Client: What are the target and the starting design, and how do they fit together?

The target is a bacterial HEPN domain-containing protein: MNKTELEQLAEIRLKEAEILLKANCHHGAYYLAGYALEFTLKACIAKQIKAFDFPDKKLANDSYTHDLTKLFITAGLKQELTEHEKQNEDFKLNWAVASKWSEESRYENSIGEQEANNLYNAITDNSSGILPWLKKYL

The starting design is a 63-residue minibinder: SLRAKLEEIALYQRKIPAAKVEVAATRDGEERAGKQLKLNHQQTYLEKLHKEAKKMREEIAAQ

Consultant: All structures and binding outcomes here are computed, not measured. The binder's second helix lies across target Leu93, Ala96 and Val97 and reaches Asn118. Salt bridges surround this nonpolar patch: binder Glu8 and Lys15, on the first helix, pair with target Lys92 and Glu89, while binder Lys38, Glu47 and Lys51 pair with target Asp90, Lys100 and Glu103.

Client: What does Y12H do? Binder Tyr12 hydrogen-bonds to target Glu89 and rests against Leu93.

Consultant: Predicted affinity decreases sharply, and no reliable pose emerges. Histidine is smaller and more polar, so it may cover this surface poorly.

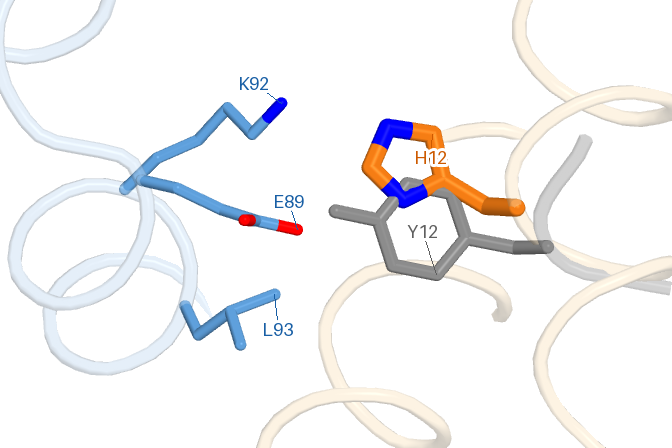
Y12H is overlaid on the earlier pose near target Glu89, Lys92 and Leu93, with the old side chain gray, the new one orange and target residues blue. These views use one predicted model apiece and draw its polar contacts as dashes; a bond that most other predictions lack is treated as absent in the text.

Client: And Q42M, where the second helix's Gln42 only grazes target Leu93?

Consultant: It is predicted to be neutral. Methionine also just brushes Leu93, apparently adding little, and binder Thr44 loses contact with target Ala96.

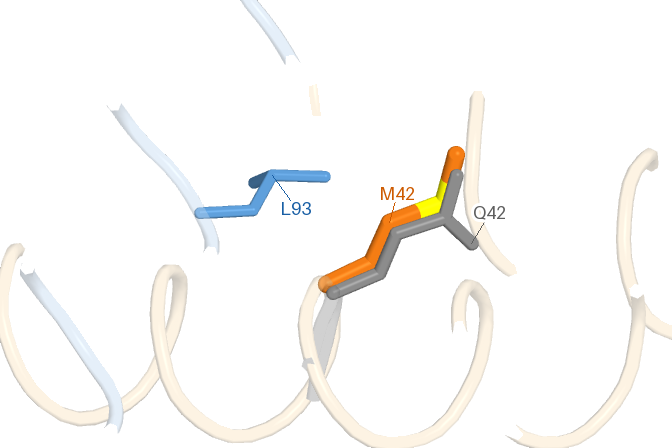
Q42M is shown beside target Leu93.

Client: How about E8N+K38R+K48M? Binder Glu8 pairs with target Lys92, Lys38 touches Asp90 and Leu93, and Lys48 lies against Ala96.

Consultant: The calculation strongly disfavors it. Asn8 has no lasting partner, Arg38 pairs with Glu89 and Asp90 but leaves Leu93, and Met48 keeps Ala96. Binder Lys51 also loses target Glu103. The broken salt bridges may matter, but no single mutation can be blamed.

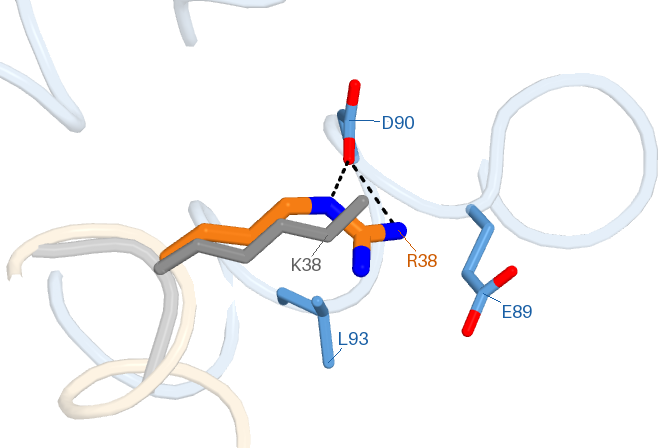
K38R is shown with target Glu89, Asp90 and Leu93.

Client: What about H41L? Binder His41, on the second helix, hydrogen-bonds to target Asn94 and the Asn118 backbone, and packs against Val97, Asn118 and Ala122.

Consultant: Computed binding goes up, making this the running best. Leu41 settles against Leu93 instead. Binder Tyr12 leaves Leu93 and gains a hydrogen bond to Lys92, while binder Leu37 loosens from Asn118 and Asn121. Burying a polar ring costs it its water, so nonpolar packing may be worth more than histidine's hydrogen bonds.

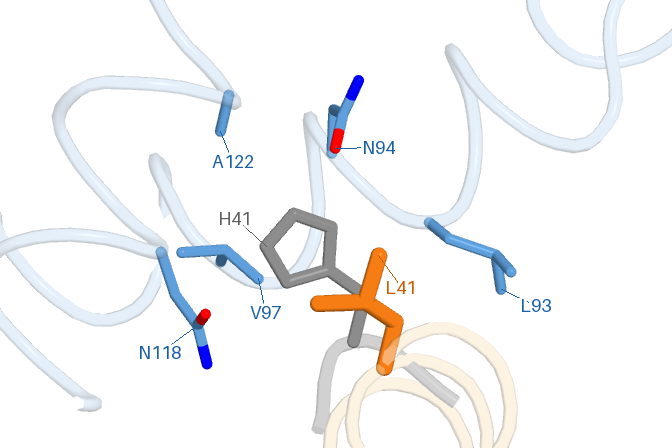
H41L is shown among target Leu93, Asn94, Val97, Asn118 and Ala122.

Client: With Leu41 kept, what does Y45V do? Binder Tyr45 lies across target Lys92, Leu93 and Ala96.

Consultant: This variant is expected to be a much weaker binder, with no dependable placement. Valine is probably too short to replace the ring, and it is less suited to helices.

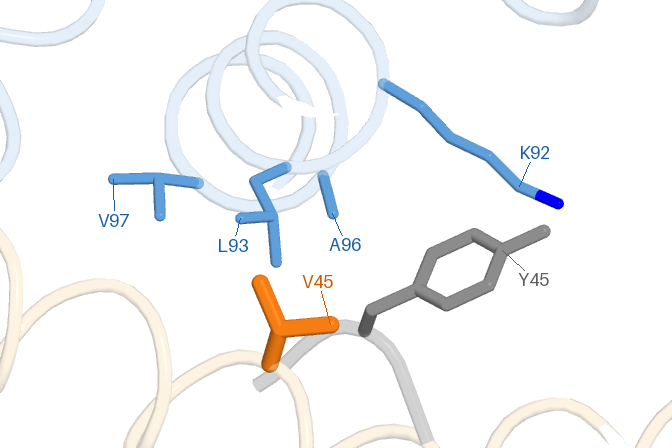
Y45V is shown with target Lys92, Leu93, Ala96 and Val97.

Client: And K38Y, replacing the binder lysine that touches target Asp90 and Leu93?

Consultant: It is predicted to be highly deleterious, leaving the pose uncertain. Lysine offers a charged tip to Asp90 and a slender carbon chain to Leu93, a combination tyrosine likely cannot match.

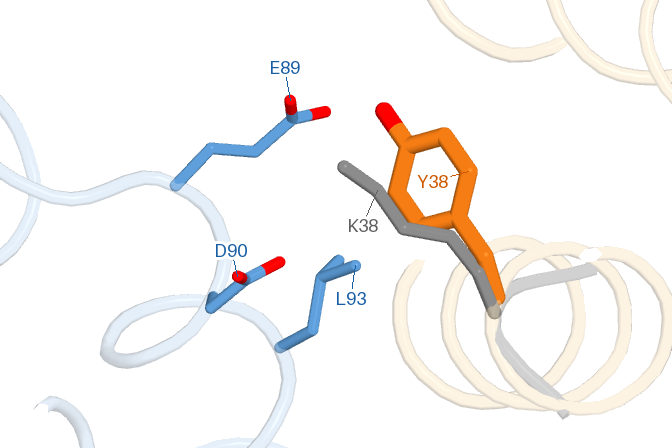
K38Y is overlaid on the earlier pose near target Glu89, Asp90 and Leu93.

Client: What about L37Y? Binder Leu37 now has only glancing contact with target Asn118.

Consultant: Predicted affinity increases, and Tyr37 joins the running best. It packs against Asn118, plausibly because the longer, flat side chain spans a gap that leucine leaves.

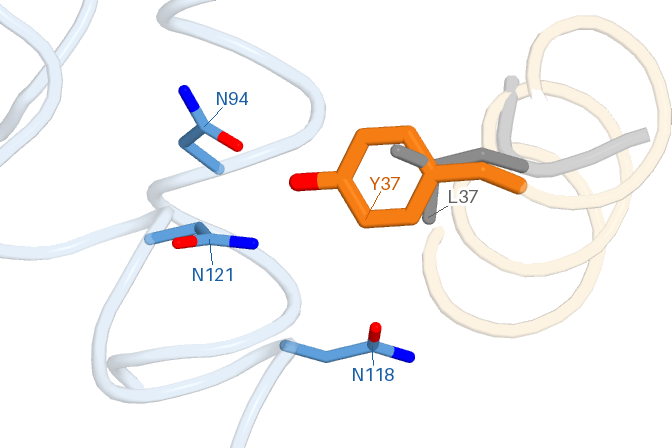
L37Y is shown near target Asn94, Asn118 and Asn121.

Client: How does Y37H+L41W+Q42M fare? Binder Tyr37 rests on target Asn118, Leu41 rests on Leu93, and Gln42 skims Leu93.

Consultant: Computed binding goes down steeply, and the binder finds no convincing position. Tryptophan may crowd the interface and histidine may lose tyrosine's packing, but their effects cannot be separated.

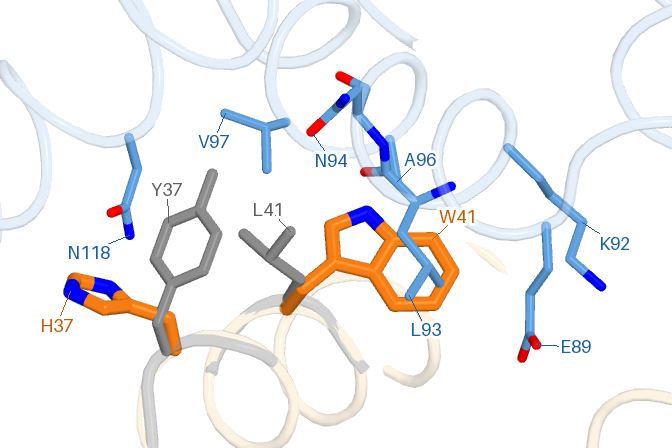
L41W and Y37H are overlaid on the earlier pose near target Leu93, Val97 and Asn118.

Client: And Y12F+L41M+Q42L? Binder Tyr12 hydrogen-bonds to target Glu89 and Lys92, while Leu41 and, faintly, Gln42 meet Leu93.

Consultant: The combination is heavily disfavored by the calculation. Without a trustworthy pose, contacts cannot explain why such modest changes cost so much.

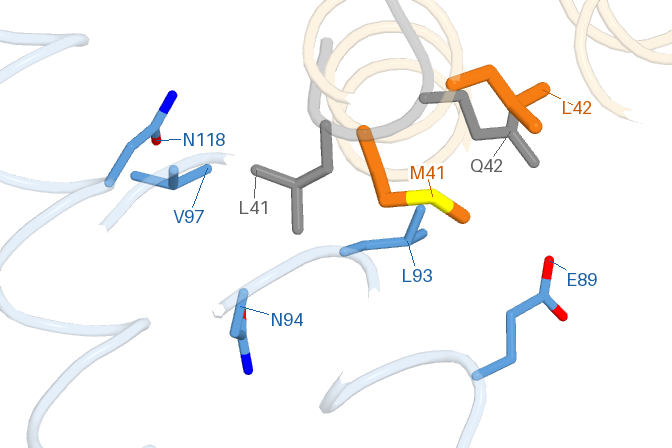
L41M and Q42L are overlaid on the earlier pose near target Leu93, Asn94 and Val97.

Client: What about P17A+V23I+Q42M? Pro17 and Val23, in the binder's first helix, have no persistent target contact, and Gln42 grazes target Leu93.

Consultant: This is expected to be a stronger binder, and all three mutations enter the running best. Met42 now packs against Leu93, while Ala17 and Ile23 stay off the target. Removing proline may steady the helix. Q42M alone was neutral in the starting design, so the credit stays with the group.

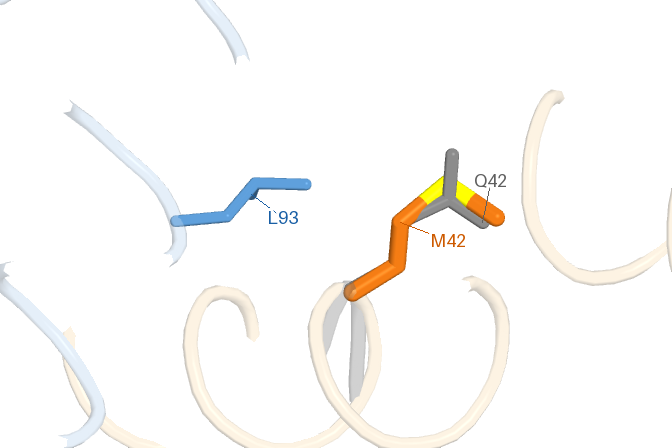
Q42M is shown next to target Leu93.

Client: What does L41I do? Binder Leu41 now touches both target Leu93 and Asn118.

Consultant: Predicted affinity decreases. Ile41 keeps Leu93 but trades Asn118 for Val97. The two side chains are equally large, which suggests that shape matters here.

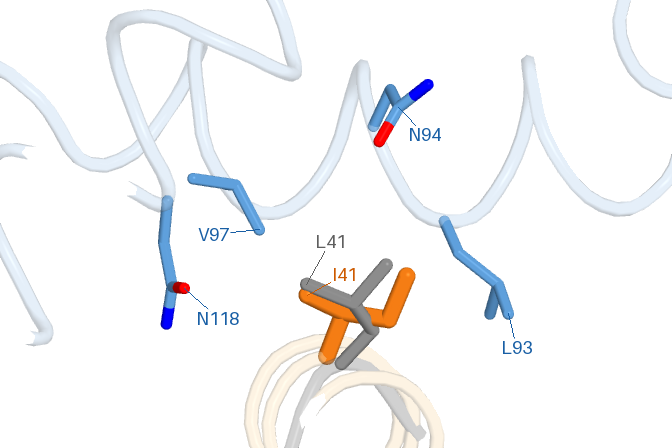
L41I is shown among target Leu93, Asn94, Val97 and Asn118.

Client: And K38F+L41H+K48R? Binder Lys38 meets target Asp90 and Leu93, Leu41 meets Leu93 and Asn118, and Lys48 meets Ala96.

Consultant: Computed binding goes far down, with no credible pose. The variant removes the charge facing Asp90 and undoes the favored leucine, and either could contribute.

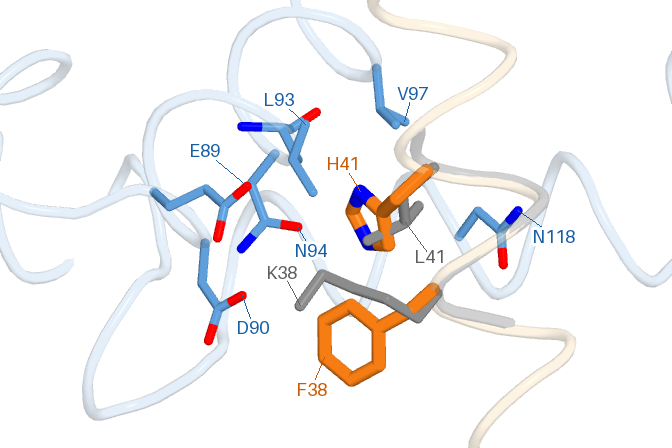
K38F and L41H are overlaid on the earlier pose near target Asp90, Leu93 and Asn118.

Client: How about Y45F, at the binder ring covering target Lys92, Leu93 and Ala96?

Consultant: Predicted affinity is essentially unchanged, so the running best keeps tyrosine. Phe45 covers the same residues, and binder Asn40 gains packing against target Gln114. Taken with the valine result, this suggests the ring matters more than its hydroxyl.

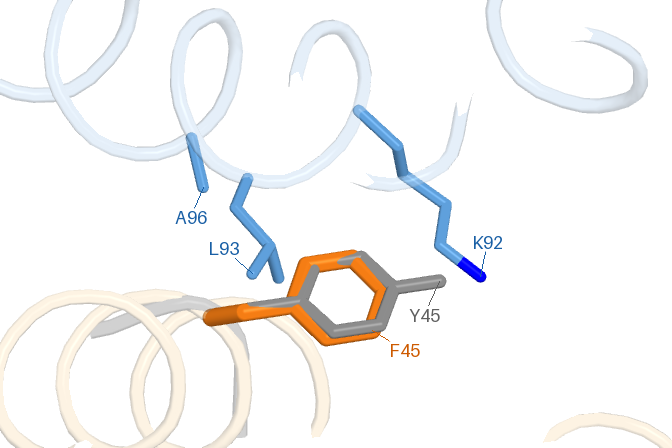
Y45F is shown with target Lys92, Leu93 and Ala96.

Client: What does K38F do alone, given binder Lys38's contacts with target Asp90 and Leu93?

Consultant: The calculation disfavors it severely, and the placement becomes unreliable. As with tyrosine, a bulky uncharged ring seems a poor neighbor for Asp90. This mutation could by itself account for the drop with K38F+L41H+K48R.

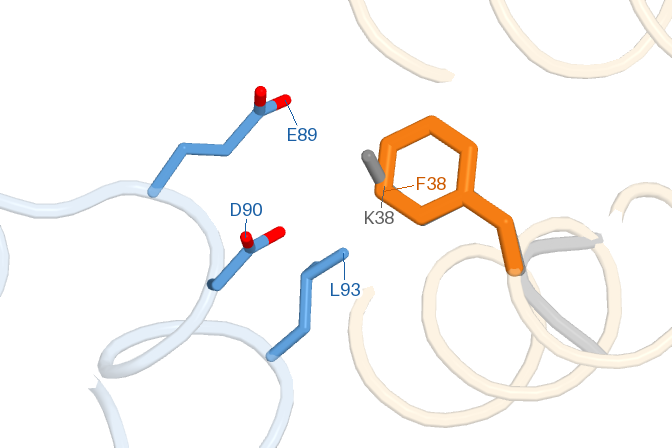
K38F is overlaid on the earlier pose near target Glu89, Asp90 and Leu93.

Client: And Y12L+N40D+L41F? Binder Tyr12 engages target Glu89 and Lys92, Asn40 hydrogen-bonds to Gln114, and Leu41 touches Leu93 and Asn118.

Consultant: A far weaker binder is expected, and no pose is well supported. Losing the ring at 12, adding charge at 40 and enlarging 41 are all possible causes.

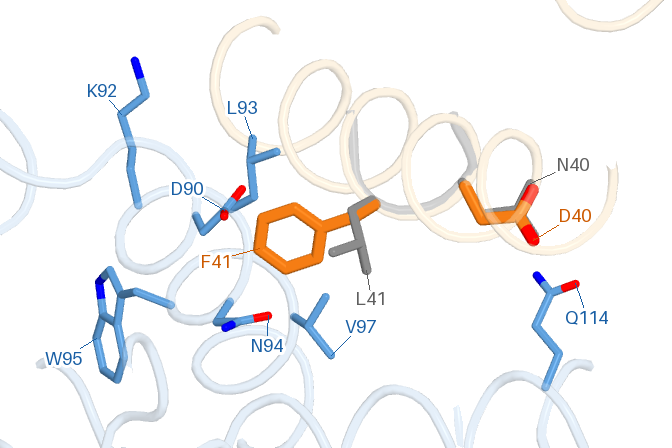
L41F and N40D are overlaid on the earlier pose near target Leu93, Val97 and Gln114.

Client: What about Y12F alone? Binder Tyr12 hydrogen-bonds to target Glu89 and Lys92 and also leans on Lys92.

Consultant: It is predicted to be neutral, and tyrosine stays. Phe12 packs against both residues without the hydrogen bonds. Given the histidine result, a largely nonpolar ring appears to be what counts.

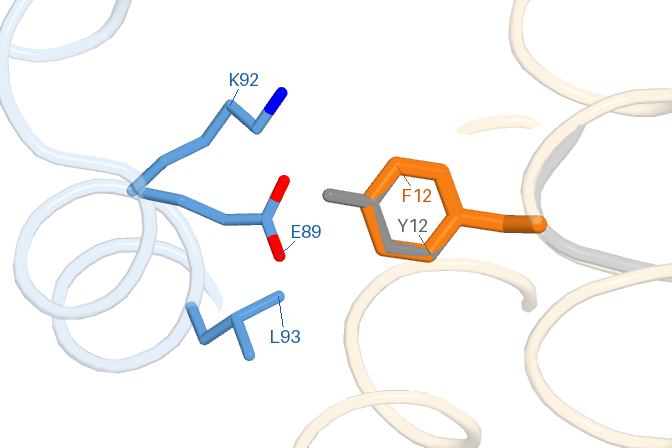
Y12F is shown with target Glu89, Lys92 and Leu93.

Client: And L41S, at the binder leucine between target Leu93 and Asn118?

Consultant: Computed binding goes down. Ser41 still touches Leu93 but loses Asn118, probably because this small polar side chain underfills the space.

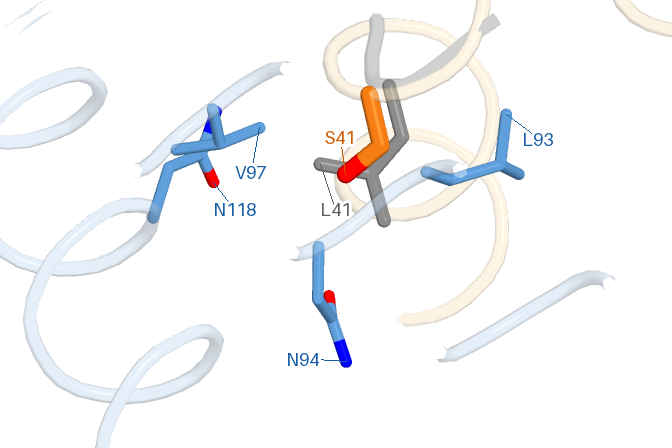
L41S is shown among target Leu93, Asn94, Val97 and Asn118.

Client: How does N40E+L41F+T44I fare? Binder Asn40 bonds to target Gln114, Leu41 touches Leu93 and Asn118, and Thr44 sits against Ala96 and Val97.

Consultant: It is predicted to be very deleterious, with no clear pose. All three side chains grow, so crowding is plausible, though none is isolated.

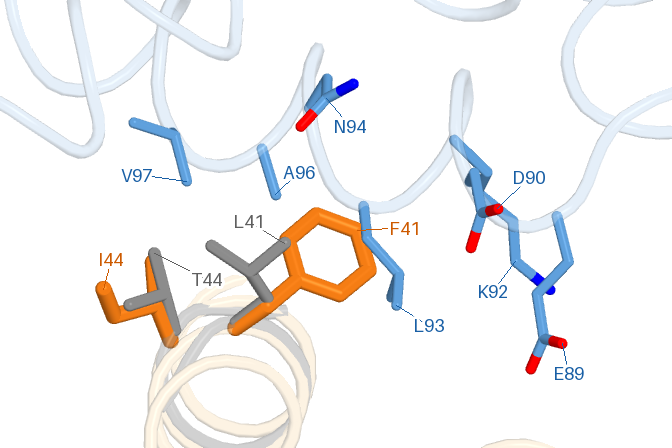
L41F and T44I are overlaid on the earlier pose near target Leu93, Ala96 and Val97.

Client: Which design comes out best overall?

Consultant: The one carrying P17A+V23I+L37Y+H41L+Q42M, which has a confidently modelled interface and is expected to be a much stronger binder than the start.

Its sequence is: SLRAKLEEIALYQRKIAAAKVEIAATRDGEERAGKQYKLNLMQTYLEKLHKEAKKMREEIAAQ

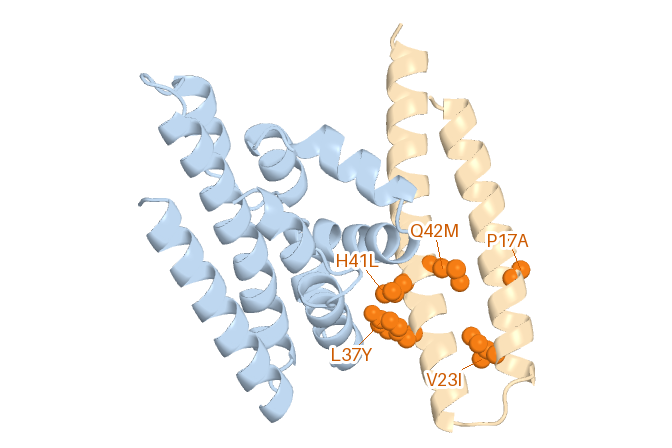
The final complex has the target in pale blue, the binder in pale orange and the changed side chains as orange spheres.

Client: So what does this target want from a binder?

Consultant: The predictions favor nonpolar cover over target Leu93 and Ala96, bordered by complementary charges. On the binder, that means leucine at 41, tyrosine or phenylalanine at 12 and 45, and tyrosine at 37 to reach target Asn118. Lys38 is favored for meeting both Asp90 and Leu93. Ala17, Ile23 and Met42 are supported only as a group. The salt bridges from binder Glu8, Lys15, Glu47 and Lys51 persist, though their individual worth is untested.

The calculations argue against aromatic rings at 38, histidine at 12, valine at 45, and histidine, isoleucine or serine at 41. Larger rings at 41 appear only in disfavored combinations, so they remain suspect. At 12 and 41, well-shaped packing seems to count for more than hydrogen bonds.